User: The target is a nucleotidyltransferase domain-containing protein from Chloroflexota, possibly just one domain of it.

Target sequence: MLYSGTGCAMVDLALQPRIIELEAYLPRLRAYLRRPEISLAYLYGSYAKGRPWLHSDVDIAVLLTEEIEEREYFDYRLRYIGGIAHLLHFDDVDVQVLNGASVEFQYQVIAGGRVLFVQQEAIRVRFETQVMLAYFDLKPILDEYYRHLFRRIKEGKFSARLPGYIAQAKAAAGRSRSVGRLSGTQS

Starting 67-residue minibinder: MSEEDKRNIRELVEKTEKLQKLLIEIGIEEYRKAGYSPEEARKLAEETASEPLSVFLRVAERAKKFL

The two are predicted to dock like this:
């Protein structure tokens, strides 16, 4: 954050473009999320992917314990947004409740997110297993797979039409375009 | 972990394995039609299938530890 010498620091802070170095705050963020009513918390969105841009939110998703009623979710969201924004000294914070959210959203958080806090690993496994089973819909999976498959075939056929093409030489030269990207895991 | 939780884990593992086999078989057939050898078709099919399955595979592998 660049401080201008022209005047009020509060005006300068409100006008500055913002990308926060979230890794430096993770211990404090995890400590904040360690609450009896939070069963599981994820960071998701652009910060979880390591590709934030100007005005990206810090996106947090929480699974609350069953003792918390749905009518309370909004109040908890507001409390967490305010508390996390204060902790981070960063206003662009969003908090979502996973309980009762759409399966599509729950899947998005699992797929692209990283765990910040969990009361017990068994809770995470139960939740993620239930979401994956509910998300399992063979028709959309197959439709997307066929689109992906034919794209790769077209790209491969274009490359193979060029005698002596470099794509196979790249594999021999140790380019990491093979299955290495697929061996990555989130913790 | 309850017996219901373990049944859900086994179901997820089974569905994921069946889906992986299905996608690989589809991929082999299509790569063969495109002119790839049987060996090349299998390699490419396995690579092509692993990206859309990555979340299913990751969640299933973590869950297996609780059986």
């Amino acid at each position: 954050m660049l401080y201008s010498g022209t005047g009020c620091a509060m005006v300068d802070l409100a006008l500055q473009p913002r990308i926060i170095e979230l890794e430096a705050y993770l211990p404090r963020l995890r400590a904040y999320l360690r609450r009896p009513e939070i069963s599981l918390a994820y960071l998701y969105g652009s910060y979880a992917k390591g590709r934030p841009w100007l005005h990206s939110d810090v996106d947090i998703a929480v699974l609350l314990t069953e003792e918390i009623e749905e009518r309370e979710y909004f109040d908890y969201r507001l409390r967490y947004i305010g508390g996390i924004a204060h902790l981070l000294h960063f206003d662009d914070v969003d908090v979502q409740v996973l309980n009762g959210a759409s399966v599509e959203f729950q899947y998005q958080v699992i797929a692209g997110g990283r765990v910040l806090f969990v009361q017990q690993e068994a809770i995470r496994v139960r939740f993620e297993t239930q979401v994956m089973l509910a998300y399992f819909d063979l028709k959309p999976i197959l439709d997307e797979y066929y689109r992906h498959l034919f794209r790769r075939i077209k790209e491969g056929k274009f490359s193979a039409r060029l005698p002596g093409y470099i794509a196979q030489a790249k594999a021999a030269a140790g380019r990491s375009r093979s299955v290495g990207r697929l061996s990555g895991t989130q913790s | 972990m309850s017996e219901e939780d373990k049944r859900n884990i086994r179901e997820l593992v089974e569905k994921t394995e069946k889906l992986q086999k299905l996608l690989i078989e589809i991929g082999i057939e299509e790569y063969r039609k495109a002119g790839y050898s049987p060996e090349e078709a299998r390699k490419l099919a396995e690579e092509t299938a692993s990206e859309p399955l990555s979340v299913f595979l990751r969640v299933a592998e973590r869950a297996k530890k609780f059986l």

Where is the site?

Reply: The binder's two helices lie across a mostly helical surface, roughly target Tyr107 to Ile153. All structures and outcomes here are model predictions, plausible but unverified by measurement.

User: What would you expect from P52L/F56E?

Reply: Expect roughly unchanged binding, so the start remains the parent, the best design so far. Binder Phe56 nestles among target Met132, Tyr135, Phe136 and Ile141; glutamate trades that for a hydrogen bond to target Tyr107. Leu52 keeps proline's contact with target Tyr145 and adds Glu144, possibly offsetting the loss.

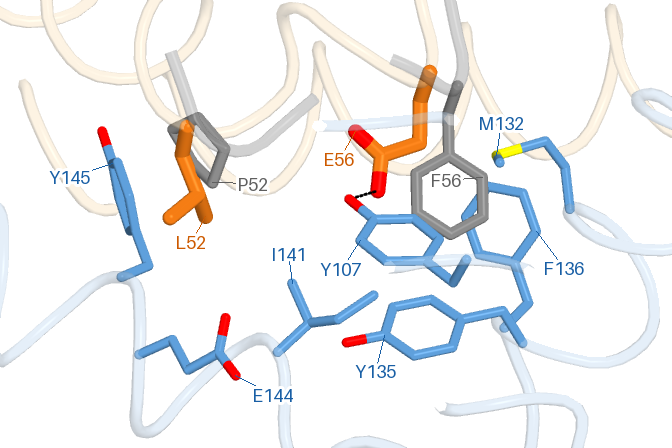
P52L/F56E near target Tyr107, Phe136 and Tyr145, with old side chains gray, new ones orange and target residues blue. The close-ups each come from a single predicted structure, whose polar contacts are dashed; the text goes by what most predictions agree on, which may be fewer bonds.

User: Evaluate the effect of I26V/T48S on affinity.

Reply: Predicted affinity increases, and this variant becomes the parent. Val26 still meets target Tyr145 and Tyr146. Ser48 gives up threonine's packing around target Leu149, keeps the hydrogen bond to Arg152 and adds a backbone hydrogen bond with His148. Smaller side chains may let the helices settle better, though neither edit is isolated.

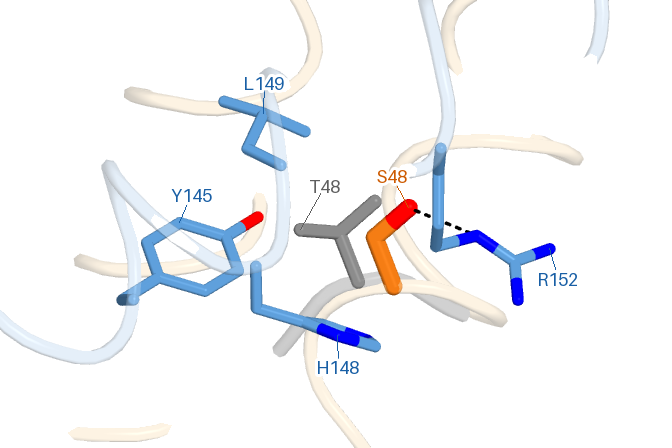
T48S beside target Tyr145, His148, Leu149 and Arg152.

User: Assume L19I/A63T is introduced. Is binding predicted to drop?

Reply: Yes, sharply. Ile19 keeps target Phe136 but exchanges Ile141 for Leu138. Thr63 presses against target Val125, which alanine only grazes, while binder Arg62 switches its salt bridge from target Glu121 to Glu128. Branching close to the backbone may disturb the fit at either position.

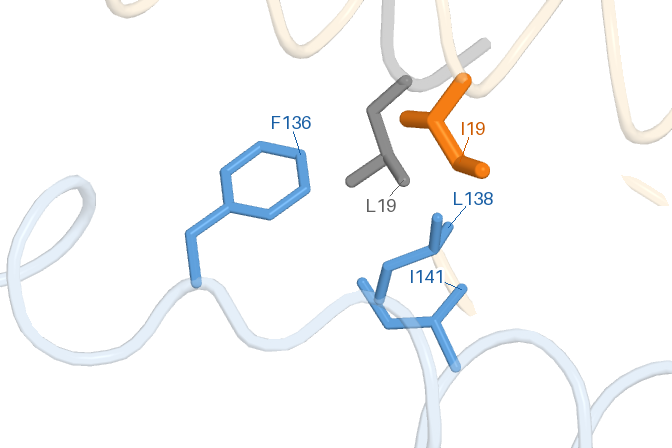
L19I among target Phe136, Leu138 and Ile141.

User: Is F56I/R62Y a stronger binder than the parent, or a weaker one?

Reply: A far weaker one, by prediction, and the model cannot place it reliably. It gives up binder Phe56's ring and Arg62's salt bridge to target Glu121; either could matter.

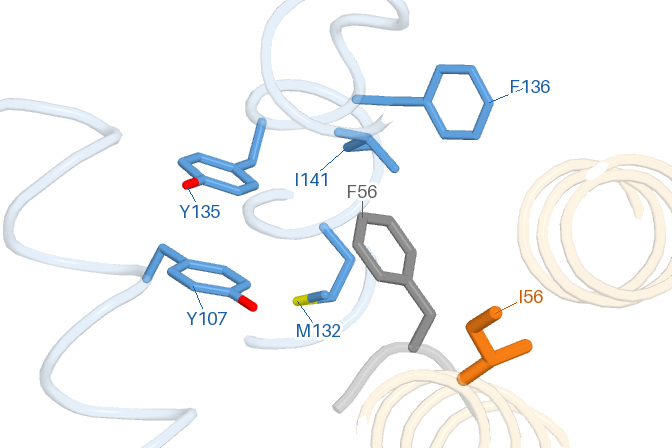
F56I laid onto the parent's pose, near target Met132, Phe136 and Ile141.

User: Is M1I/K33R neutral for binding?

Reply: No, it is predicted to be detrimental. Binder Met1 covers target Ala122 and Val125, whereas isoleucine only brushes Ala122, perhaps lacking the reach. Arg33 loses lysine's faint contact with target Tyr165.

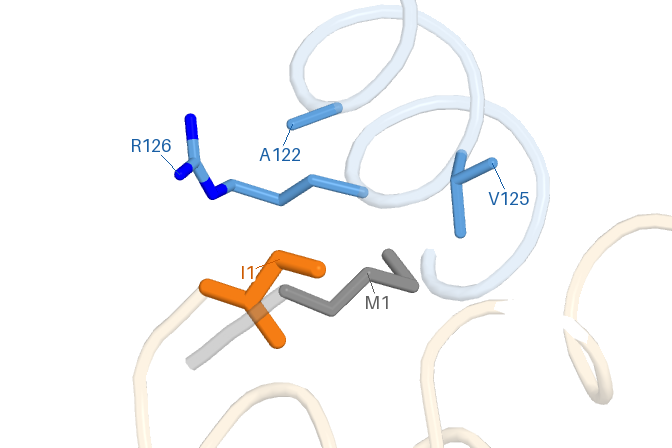
M1I near target Ala122, Val125 and Arg126.

User: How does N8Y/V55Y look?

Reply: Very poor; modelled binding deteriorates greatly, leaving the pose uncertain. In the parent, binder Asn8 rests against target Leu133, and Val55 fits among Tyr107, Ala111 and Met132. Tyrosine may be too bulky at either spot.

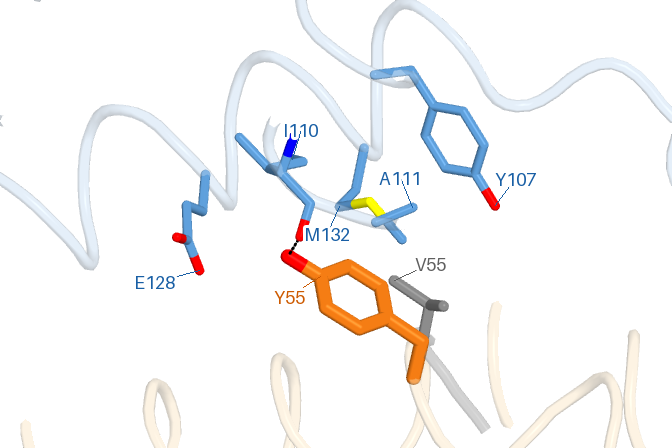
V55Y with target Tyr107, Ala111 and Met132.

User: What would you expect from L22F/V55F?

Reply: Weaker binding, likely. Phe22 retains target Leu142 but loses Leu138. Phe55 adds target Ile110 to valine's contacts, yet binder Arg58 loses its hydrogen bond to the Ile110 backbone, and binder Val59 leaves target Glu128. As with tyrosine, a ring at 55 may crowd its neighbors.

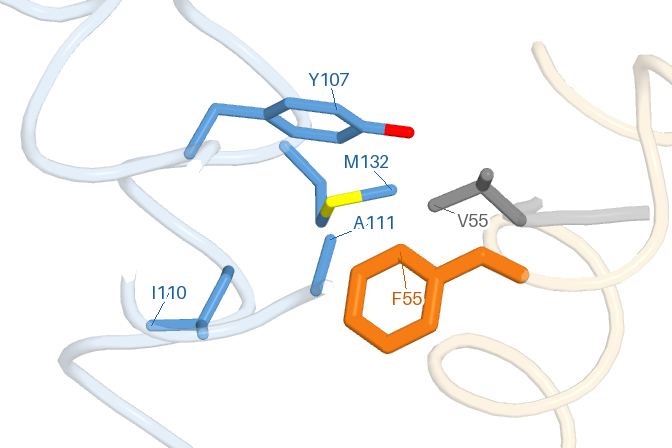
V55F among target Tyr107, Ile110, Ala111 and Met132.

User: Evaluate I9V/G35N.

Reply: There is no discernible effect on computed affinity, and the parent stays. Valine loosens binder Ile9's contact with target Val125, and Asn35 loses glycine's slight touch on target Pro163. These contacts seem to contribute little.

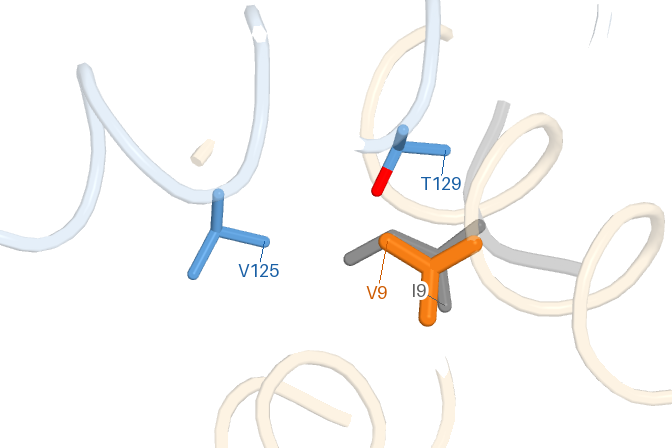
I9V beside target Val125 and Thr129.

User: With M1Q/F56M, is binding predicted to drop?

Reply: Yes, by a lot. Gln1 lets go of target Ala122 and Val125. Met56 keeps only target Phe136, which binder Lys15 no longer touches. A flexible chain probably covers this hydrophobic patch less well than a ring, though the loss of binder Met1 may contribute.

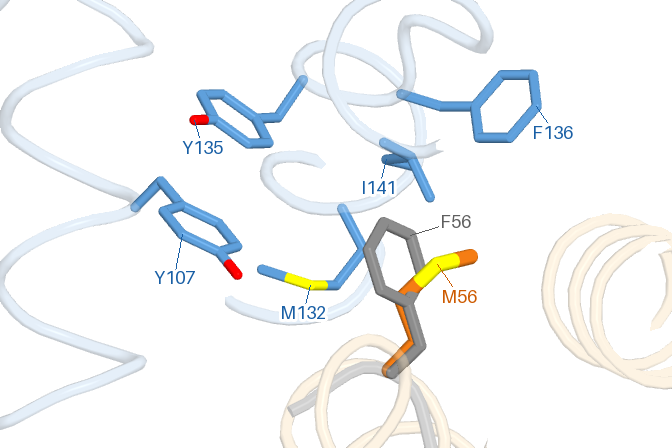
F56M near target Met132, Phe136 and Ile141.

User: Which better describes L12W/R62L, stronger or weaker?

Reply: Much weaker in the prediction, with no dependable placement. Tryptophan may overfill binder Leu12's space among target Thr129, Met132 and Leu133, and Leu62 cannot form arginine's salt bridge with target Glu121.

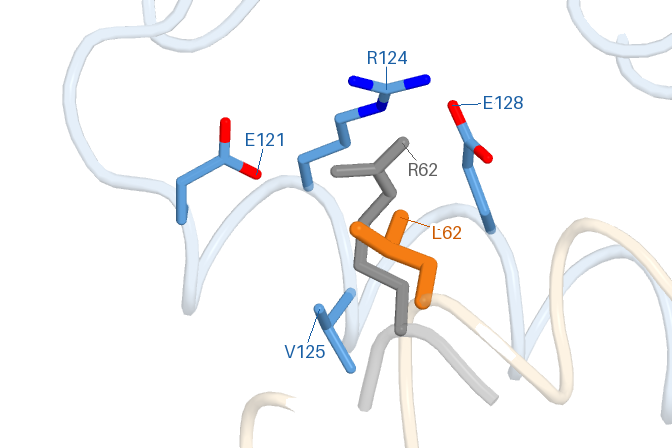
R62L near target Glu121, Arg124, Val125 and Glu128.

User: Is D5W/Y31D a neutral change?

Reply: No, it is computed to hurt binding. Trp5 touches target Ala122 and Arg126 but forfeits aspartate's salt bridge to Arg126. Asp31 abandons tyrosine's contacts with target Leu149 and Ile153 to pair with Arg152, which binder Glu47 then loses. The new bridge seems merely to replace an existing one.

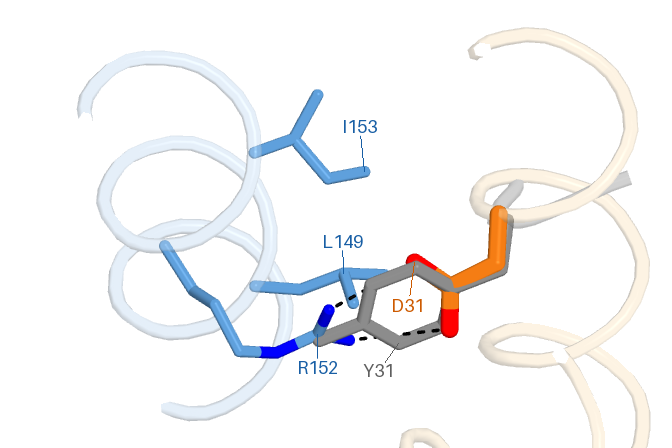
Y31D beside target Leu149, Arg152 and Ile153.

User: How does L22V/I28E look?

Reply: Promising: predicted binding improves, and both edits carry forward into a new parent. Val22 drops leucine's contacts with target Leu138 and Leu142, and binder position 28 makes no lasting contact before or after. The contacts do not explain the gain.

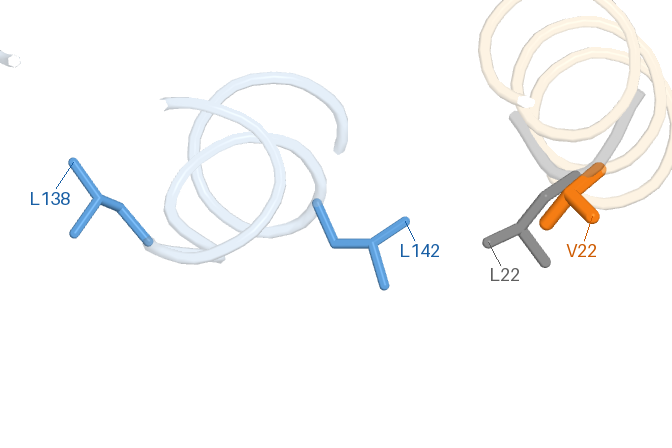
L22V near target Leu138 and Leu142.

User: What would you expect from D5K/L23K?

Reply: Far weaker binding, probably; the model finds no trustworthy arrangement. Lys5 puts a positive charge where aspartate pairs with target Arg126, and Lys23 puts another where leucine lies against target Tyr145. Repulsion and a buried charge are both plausible causes.

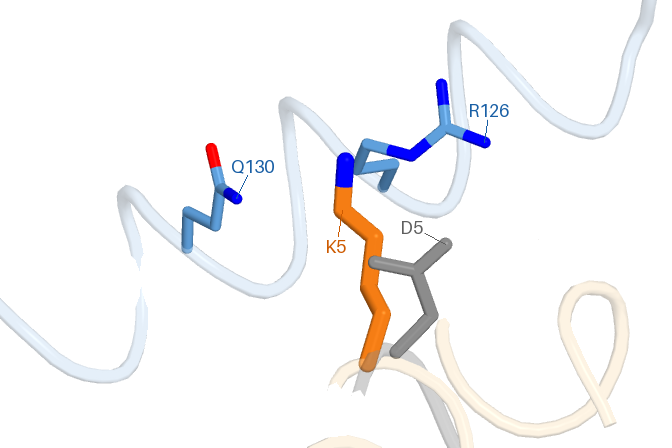
D5K laid onto the parent's pose, near target Arg126 and Gln130.

User: Evaluate N8H/F56N.

Reply: Predicted affinity decreases steeply. His8 preserves the contact with target Leu133, but Asn56 holds only Met132, losing Tyr135, Phe136 and Ile141. That exposed patch is the likelier cause, although the earlier glutamate variant, which also carries Leu52, tolerates a similar loss.

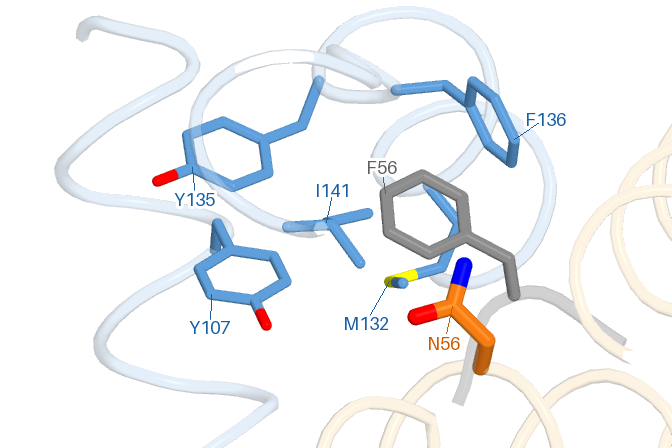
F56N with target Met132, Tyr135, Phe136 and Ile141.

User: Assume V22Q/P52F is introduced. Is binding predicted to drop?

Reply: No, it is predicted to rise, and both edits are kept. Binder Pro52 touches only target Tyr145, whereas phenylalanine also reaches Ile141, Glu144 and His148. Gln22 just skims target Leu142. Binder Lys15 gains a salt bridge to target Asp137, and binder Ser48 hydrogen-bonds to target Tyr145 as binder Leu23's backbone bond to it disappears. The ring's broader coverage plausibly helps, but is not tested alone.

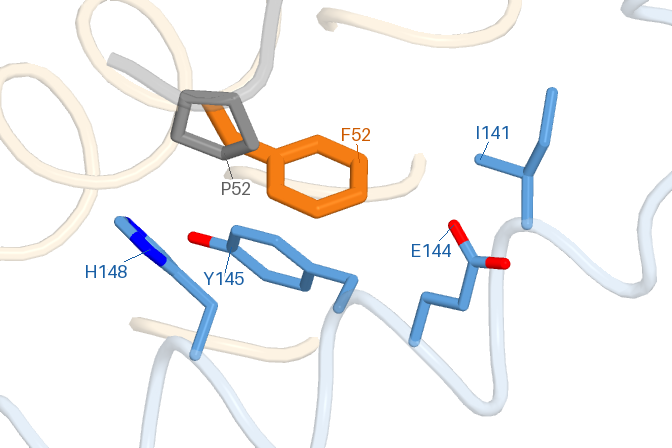
P52F, with the old binder laid onto the new pose, among target Ile141, Glu144, Tyr145 and His148.

User: Which design is best overall?

Reply: That last variant, which differs from the start by L22Q/I26V/I28E/T48S/P52F. It is predicted to bind far better than the start, with a confidently modelled interface.

Final sequence: MSEEDKRNIRELVEKTEKLQKQLIEVGEEEYRKAGYSPEEARKLAEESASEFLSVFLRVAERAKKFL

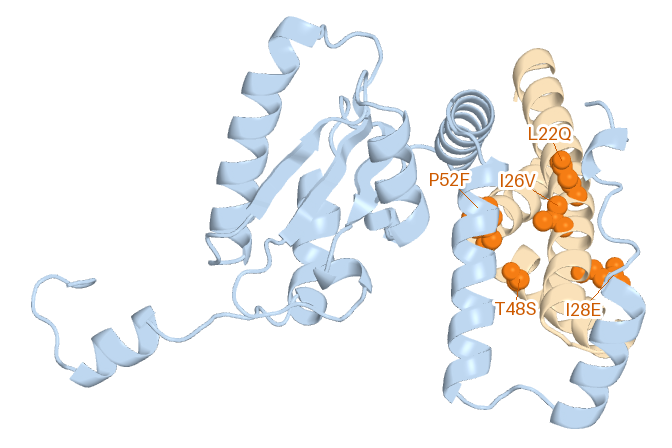
The final complex, with the target pale blue, the binder pale orange and side chains that differ from the start as orange spheres.

User: What does this target want from a binder?

Reply: The predictions favor hydrophobic coverage from target Met132 to Tyr145, supplied by binder leucines at 12, 19 and 23 and phenylalanines at 52 and 56. They favor compact side chains at binder 26, 48 and 55, with Met1 and Tyr31 covering nonpolar spots toward either end. Complementary charges complete the interface: binder Asp5, Lys15, Glu47 and Arg62 pair with target Arg126, Asp137, Arg152 and Glu121, respectively.

Since edits come in pairs, individual effects remain inferences. Still, the predictions argue against rings at binder 12, 22 or 55, lysine at 5 or 23, removing Arg62, and replacing Phe56 without compensation nearby.